A binder at this site has to cover a largely helical surface where aromatic and aliphatic side chains lie beside charged ones, burying the hydrophobic groups without stranding the charges away from water or a partner. The target is a winged helix-turn-helix transcriptional regulator from Nocardia, possibly a single domain of it. All structures here are computed, and each effect reflects a prediction model's score for the interface rather than a measurement.

Target sequence: MSEVDDKDPDDLVFKALGSATRRAMLDALKEAPRTTGGLCEFFPGLDRTTVLQHLRVLERAGLVTGRKVGRERHLSLAPMPIKRIYDRWIGEYARAAVELLDDLEAE

Starting binder, the first baseline: SFSKREKDLIEFIKYAVILLEMVADLFGMSEEQVEKDIKEFLKNLSKDYSKEELKKAVEVAKKKLEKNEYPKESNMKYAEMAQKILN

Predicted starting complex, target first:
């Protein structure tokens, strides 16, 4: 049971949303799908390696999907994990959400 | 300066506002539906937190959202709607 808890999809989403930079990357992808290079252009203060590290976190959380078209990787926002957590967080009282926030505090 | 109880509430509200904005935008929620969800959210929190605690936490969460490196006007709008409902 502990291994499943360590890989809880909702924990991955909360981890992903904990960074203002990653939230801004999701905002850029809400406007349109973008190539990796196109996304990097939105964040001139970050080198490409840093952008790729953020993308891995977003992809592990299921918030970004990628599709290879030729030599380019096209990135799109995948919104359903956000909706799932929103419905649980807002529709059910904070007890479960407080437990999840306590886990994130250990970061 | 904030207790763990206060910090947890502030962070919970901050993330709730972020999630609400994203869902409202991505799934086309009306402002009426957004207000209804905010009322439900605050009603549920009022079972364990006083009105005064909620007002303080919403104000702090709003300030944290304003100071974000990538601020969003819609986050302020929904935090302000929560403040209005608490008054």

## Y70E

The binder's Tyr70 sits in a loop and rests against target Thr21, Ala24 and Phe43. Replacing it with glutamate is expected to hurt. The mutant cannot be placed reliably on the target, but a charged carboxylate is plausibly a poor substitute for a ring on this mostly nonpolar patch.

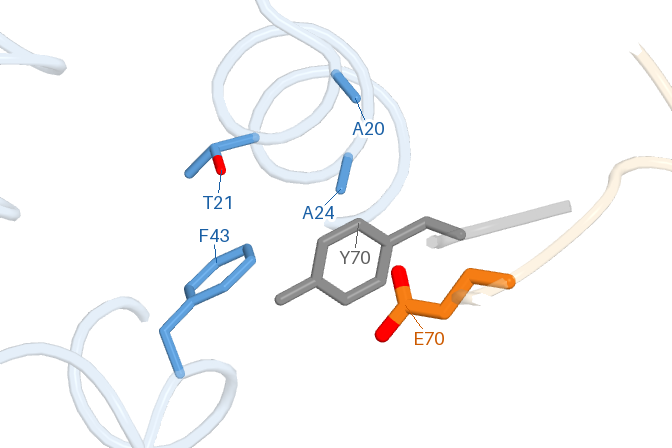
Y70E near target Ala20, Thr21, Ala24 and Phe43, with the old side chain gray, the new one orange and target residues blue. These views use one predicted model apiece and draw its polar contacts as dashes; the text goes by what most predictions agree on, which may be fewer bonds.

## L19Y and N44L

Leu19 in binder helix 1 contacts target Ile85 and Trp89, while Asn44 in helix 2 meets target Tyr93. The double mutant is predicted to bind far worse. Its pose is too uncertain to read, so neither substitution can be singled out.

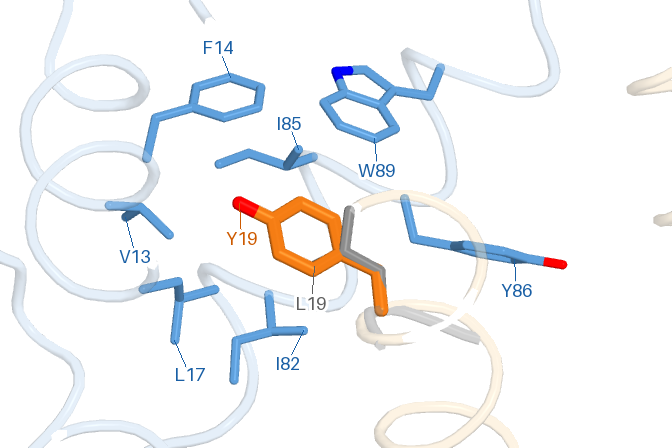
L19Y among target Phe14, Leu17, Ile82, Ile85 and Trp89.

## F27V

Phe27 of binder helix 1 covers target Pro79, Met80 and Lys83. Valine comes out behind in the prediction. It only grazes Lys83, which suggests that it is too short to fill the space the ring occupies.

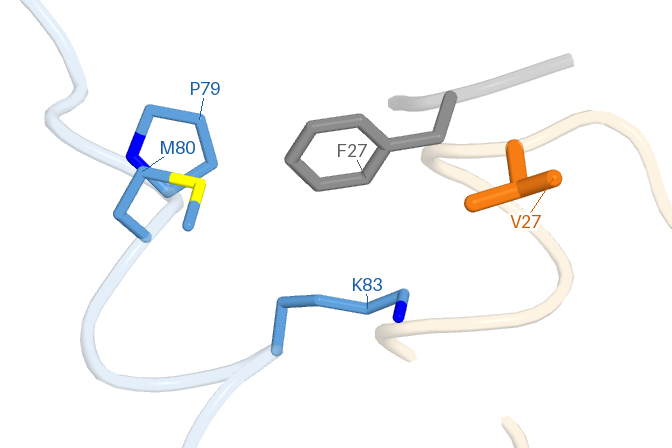
F27V beside target Pro79, Met80 and Lys83.

## L26I, N44L, D48V and Y70Q

Binder Leu26 touches target Lys30 and Leu77, Asn44 touches target Tyr93, Tyr70 covers its patch, and Asp48 has no steady partner. This mutant is inferior by the score. Ile26 shifts to target Pro79 and Leu44 to target Ala94, while Gln70 disengages. Losing the tyrosine may contribute, as with Y70E.

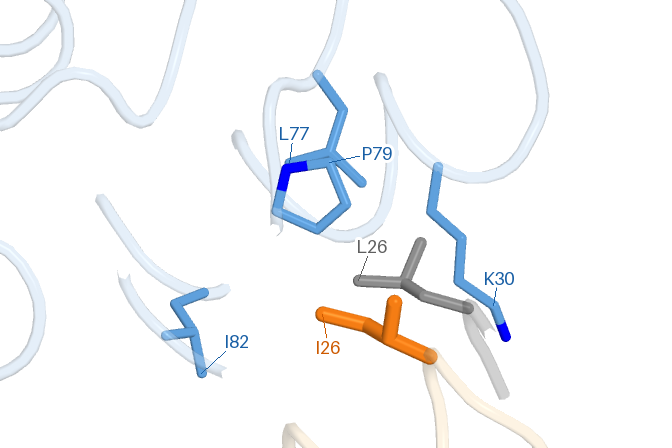
L26I with target Lys30, Leu77, Pro79 and Ile82.

## A16F

Ala16 in binder helix 1 scarcely reaches target Trp89 and Ile90. Phenylalanine is predicted to be advantageous, and A16F joins the baseline. The ring lies against target Tyr86, Trp89 and Ile90, probably filling hydrophobic space that a methyl group leaves open, although binder Phe41 gives up its contact with Ile90.

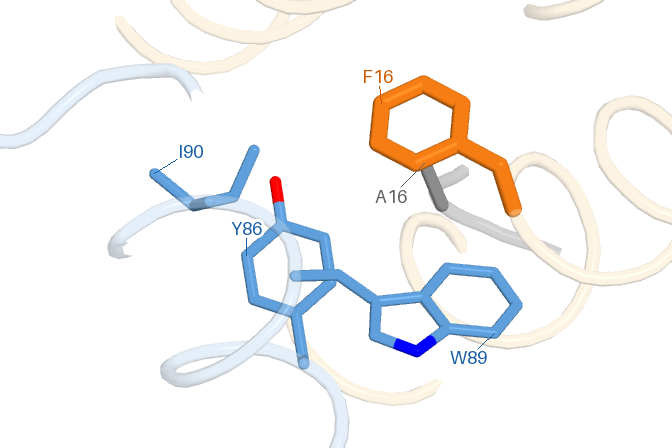
A16F beside target Tyr86, Trp89 and Ile90.

## L20M, E40D, N68H and Y70M

Binder Leu20 meets target Tyr86, Asn68 meets target Ala20, and Glu40 has no steady contact. Tyr70 now spans target Ala20, Thr21, Ala24 and Phe43. The combination is predicted to be very damaging. Met20 keeps its partner and Asp40 stays free, but His68 lets go and Met70 holds only the two alanines. Thinner loop packing is a likely contributor.

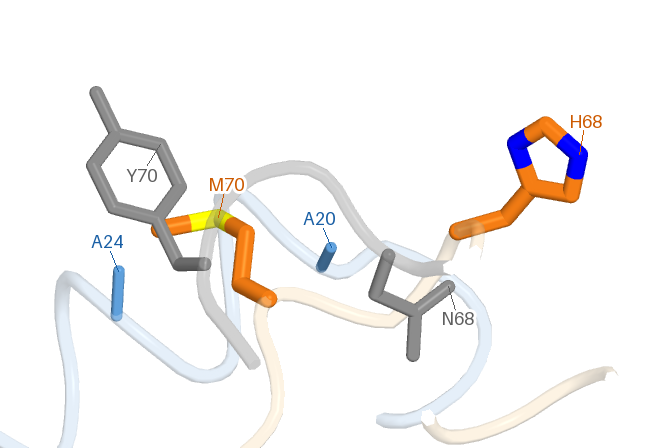
Y70M and N68H near target Ala20 and Ala24, with the old binder laid onto the new pose.

## F12W and F16A

In binder helix 1, Phe12 contacts target Trp89 and Tyr93, and Phe16 contacts target Tyr86, Trp89 and Ile90. The mutant is predicted to bind worse. Trp12 retains only Trp89, and Ala16 makes no lasting contact. A bigger ring one turn away apparently cannot replace Phe16.

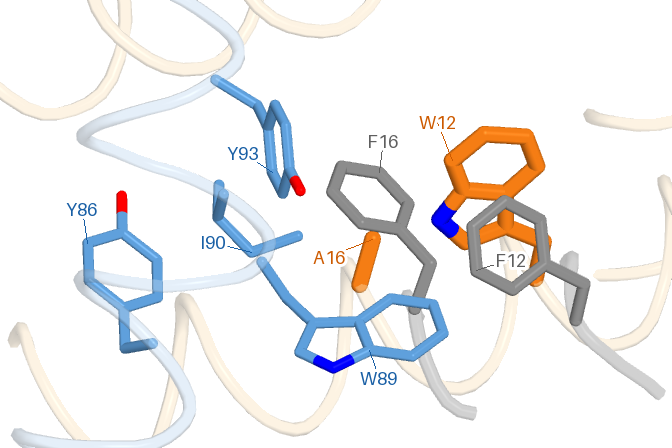
F12W and F16A with target Tyr86, Trp89, Ile90 and Tyr93.

## D8K, F12M, E40K and N75Y

Of these binder residues, only Phe12 steadily touches the target, at Trp89 and Tyr93. The mutant comes out ahead in the prediction, and all four substitutions enter the baseline. Lys8 contacts target Val98 and forms a salt bridge with target Asp102, while Met12 lies on target Ala94 and Val98. Lys40 reaches target Ile90, and Tyr75 in helix 4 hydrogen-bonds to target Arg23. The gain may come from this wider interface, though no substitution is tested alone.

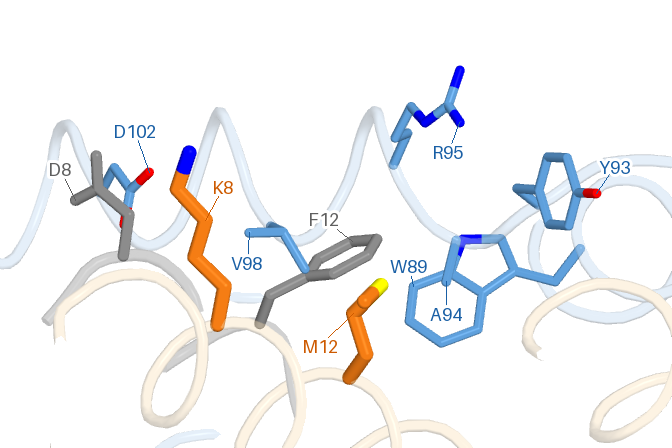
F12M and D8K with target Trp89, Tyr93, Ala94, Val98 and Asp102.

## K8L and M12F

Binder Lys8 pairs with target Asp102, and Met12 touches target Ala94 and Val98. Changing both is expected to hurt. Leu8 merely brushes target Glu105, while Phe12 finds target Trp89, Ala97 and Leu101. The lost salt bridge is one possible cause, inseparable here from the returning ring.

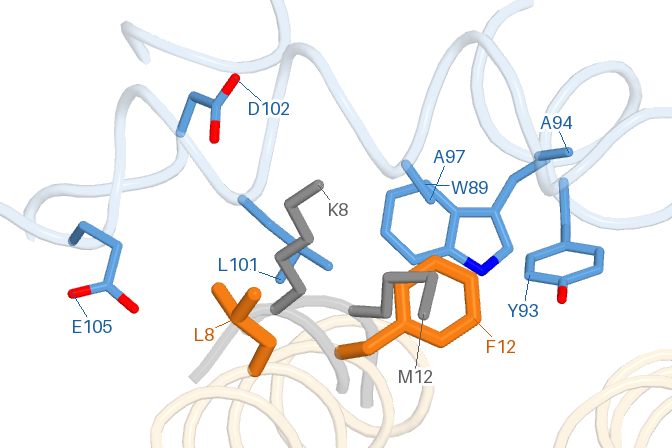
M12F and K8L with target Trp89, Ala97, Leu101, Asp102 and Glu105.

## N68E and E69I

In the binder loop, Asn68 rests on target Ala20, and Glu69 skims target Ala20 and Thr21. This mutant is superior by the score and becomes the baseline. Glu68 keeps Ala20 and adds a salt bridge to target Arg23, whereas Ile69 remains peripheral. The new charge pair is a plausible reason, though the substitutions are not separated.

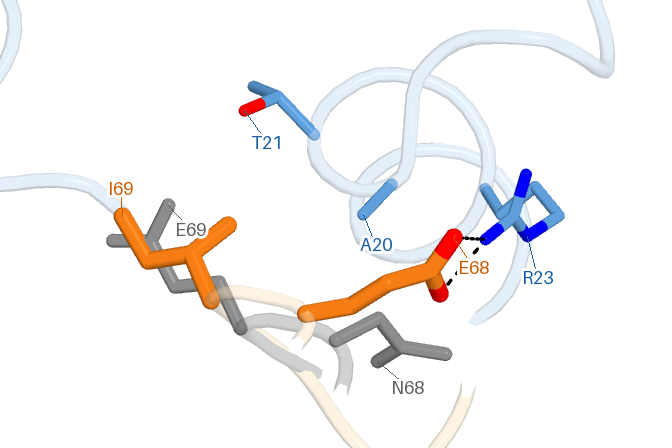
N68E and E69I near target Ala20, Thr21 and Arg23.

## F2L, Y15F, K36R and Y70G

Tyr15 of binder helix 1 hydrogen-bonds to the backbone of target Phe14 and nestles among target Phe14, Leu17, Gly18 and Trp89. Binder Tyr70 covers its usual patch, while Phe2 and Lys36 lack steady contacts. The mutant is predicted to bind worse. Phe15 keeps much of the packing but has no hydroxyl for the hydrogen bond, Gly70 leaves the patch bare, and Leu2 and Arg36 stay unengaged. Either tyrosine loss could be responsible.

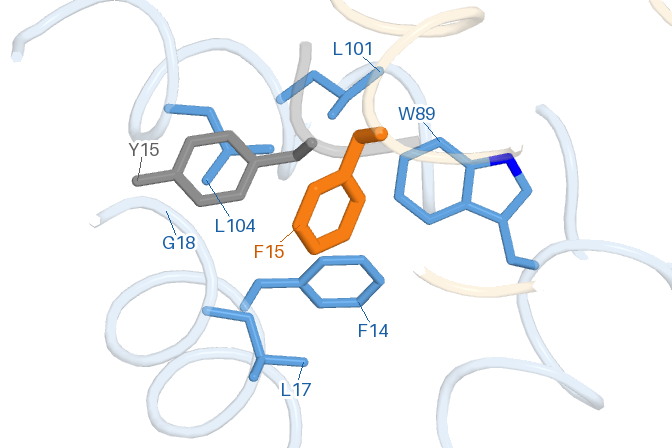
Y15F with target Phe14, Leu17, Gly18, Trp89 and Leu101.

## Y15F, I18R, V60I and Y70N

The same two tyrosines change along with binder Ile18, which leans on target Arg23, and Val60, which has no steady contact from helix 3. The set is predicted to be damaging. Phe15 again lacks the hydrogen bond, and neither Asn70 nor Ile60 engages. Arg18 still touches Arg23, but the neighbouring positive charges probably repel.

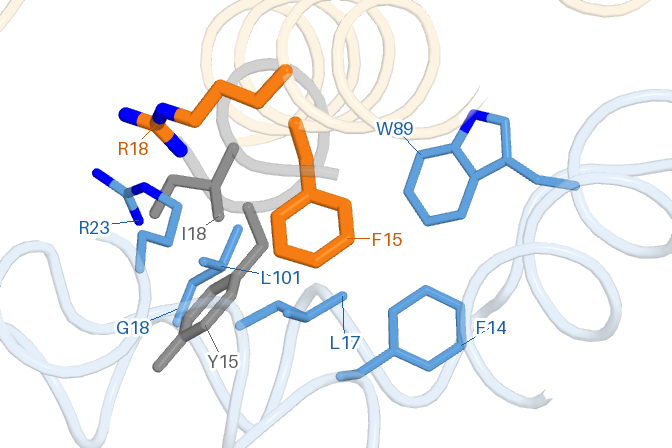
Y15F and I18R with target Phe14, Leu17, Arg23 and Trp89.

## I69P and Y70N

Binder Ile69 lightly touches target Ala20 and Thr21, which Tyr70 covers together with target Ala24 and Phe43. The pair comes out behind in the prediction. Pro69 settles on Ala20, but Asn70 only grazes the alanines and binder Glu68 loses its Ala20 contact. A small amide seems unable to stand in for the ring.

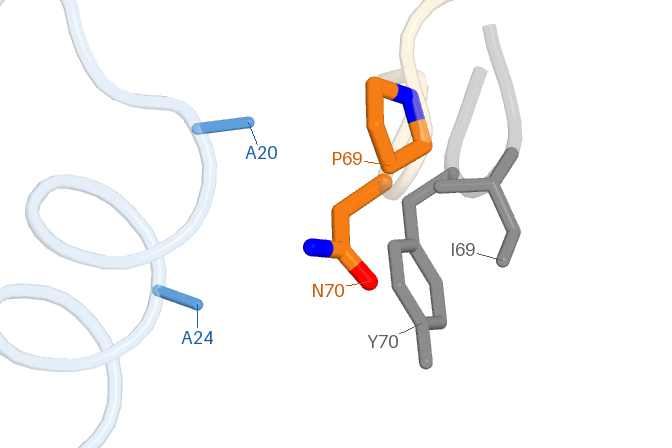
Y70N and I69P near target Ala20 and Ala24, with the old binder laid onto the new pose.

## Y15N and M29L

Binder Tyr15 supplies ring packing and the hydrogen bond to target Phe14, while loop residue Met29 just reaches target Tyr86. This mutant is inferior by the score. Leu29 is equally marginal, but Asn15 keeps only target Trp89, making position 15 the likelier cause.

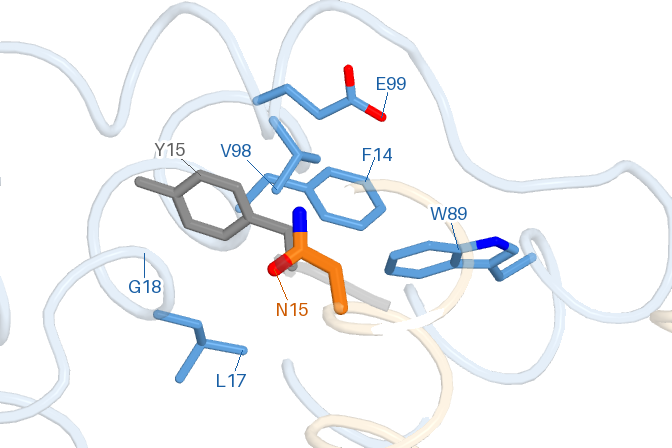
Y15N with target Phe14, Leu17, Gly18 and Trp89.

## L45M

Leu45 in binder helix 2 lies against target Tyr93. Methionine is predicted to be tolerated, with essentially no change, and the baseline keeps leucine. Met45 contacts target Ala94 instead, apparently an even trade of nonpolar contacts.

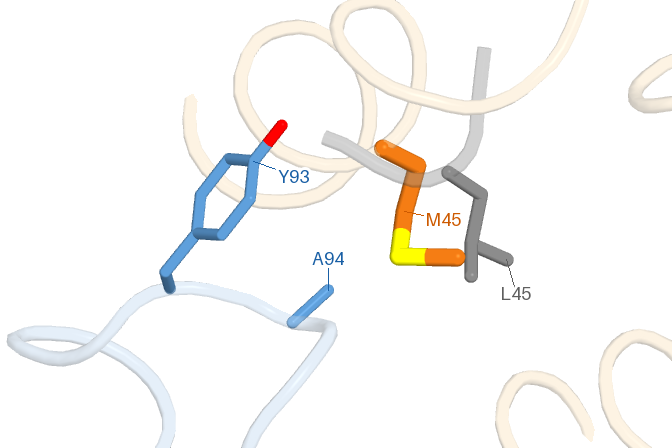
L45M beside target Tyr93 and Ala94.

## L19Y, K47L, L65I and E68D

Binder Leu19 sits among target Phe14, Ile85 and Trp89, and Glu68 engages target Ala20 and Arg23. Binder Leu65 brushes that arginine, and Lys47 has no steady partner. The mutant falls far behind in the prediction. Tyr19 touches target Val13, Leu17, Ile82, Ile85 and Trp89, while binder Met22 loses Leu17. Asp68 keeps only the salt bridge, and Leu47 and Ile65 are unengaged. Both mutants containing L19Y fare very poorly, hinting that a bulky ring with a polar tip crowds this hydrophobic pocket, though it is never tested alone.

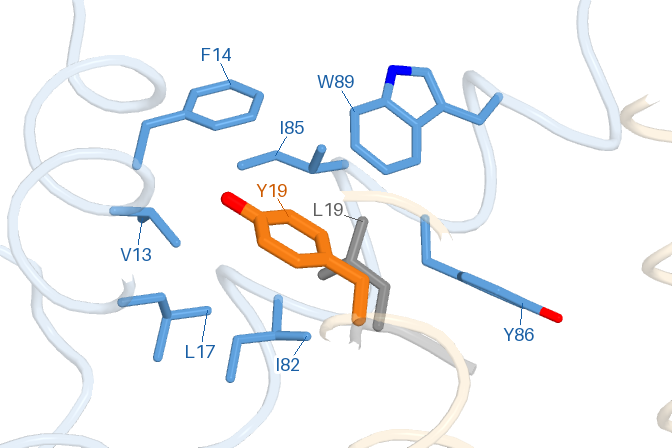
L19Y among target Val13, Phe14, Leu17, Ile82, Ile85 and Trp89.

## M22I, V23W, N44V and E68I

In binder helix 1, Met22 contacts target Leu17 and Ile82, and Val23 contacts target Lys83 and Tyr86. Asn44 meets target Tyr93, and Glu68 pairs with target Arg23. These substitutions are expected to hurt greatly. Ile22 keeps only Ile82, which Trp23 now also touches. Val44 moves to target Ala94, and Ile68 cannot form the salt bridge. Binder Tyr15 also loses its hydrogen bond, so the new shapes may unseat helix 1.

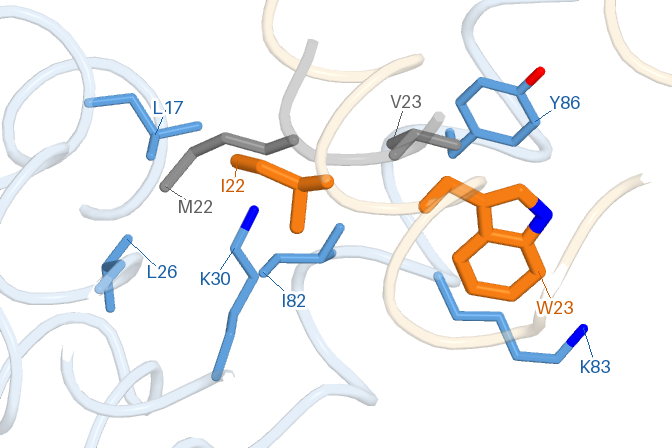
M22I and V23W with target Leu17, Ile82, Lys83 and Tyr86.

## Y15F, E21V, F27Y and Y75L

Binder Tyr15 and Tyr75 hydrogen-bond to target Phe14 and Arg23, respectively. Glu21 pairs with target Lys30 while lying near the like charge of target Asp27, and Phe27 covers target Pro79, Met80 and Lys83. The mutant is predicted to bind worse. Both hydrogen bonds and the salt bridge disappear, and Tyr27 retains only Lys83. Relieving the repulsion from Asp27 seemingly does not offset these losses.

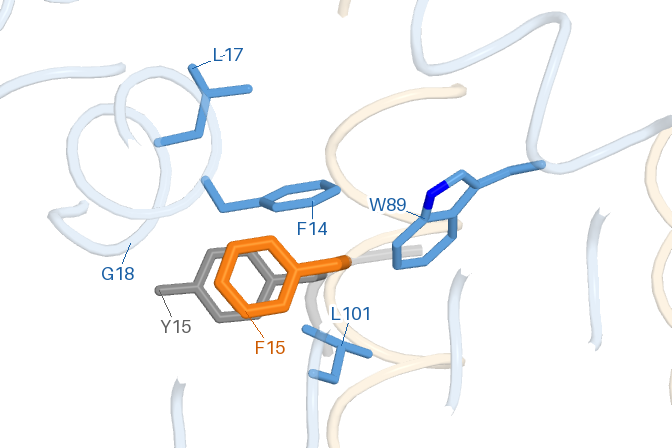
Y15F beside target Phe14, Leu17, Gly18, Trp89 and Leu101.

## The resulting design

The best design carries D8K, F12M, A16F, E40K, N68E, E69I and N75Y. It is predicted to bind far better than the start, with a confidently modelled interface.

Final sequence: SFSKREKKLIEMIKYFVILLEMVADLFGMSEEQVEKDIKKFLKNLSKDYSKEELKKAVEVAKKKLEKEIYPKESYMKYAEMAQKILN

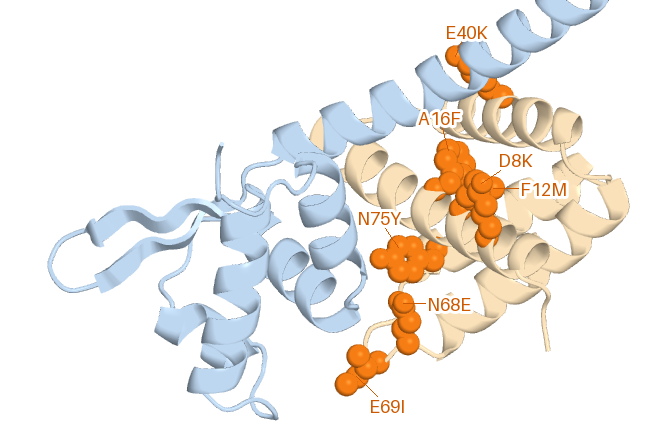
The whole final complex, with the target pale blue, the binder pale orange and side chains that differ from the start as orange spheres.

## What the target wants

The predictions favor a mostly hydrophobic face on binder helix 1. Phenylalanine suits position 16, against target Tyr86 and Ile90, and position 27, against target Pro79, Met80 and Lys83, and single substitutions support both. Combined mutants point less firmly to Tyr15 for its backbone hydrogen bond, and to Leu19, Met22 and Val23 for their fit.

Around this core, the predictions favor binder Tyr70 on the patch by target Ala24 and Phe43, along with complementary polar groups: Glu68 and Tyr75 for target Arg23, and Glu21 and Asp25 for target Lys30. Binder Lys8 and Met12 are favored as a pair, although their contacts are not steady in the final complex.

The changes to avoid are shrinking the rings at 16 and 27 or removing the ring at 70. With less certainty, so are losing the hydroxyl at 15, placing large aromatics at 19 or 23, and setting a positive charge beside target Arg23.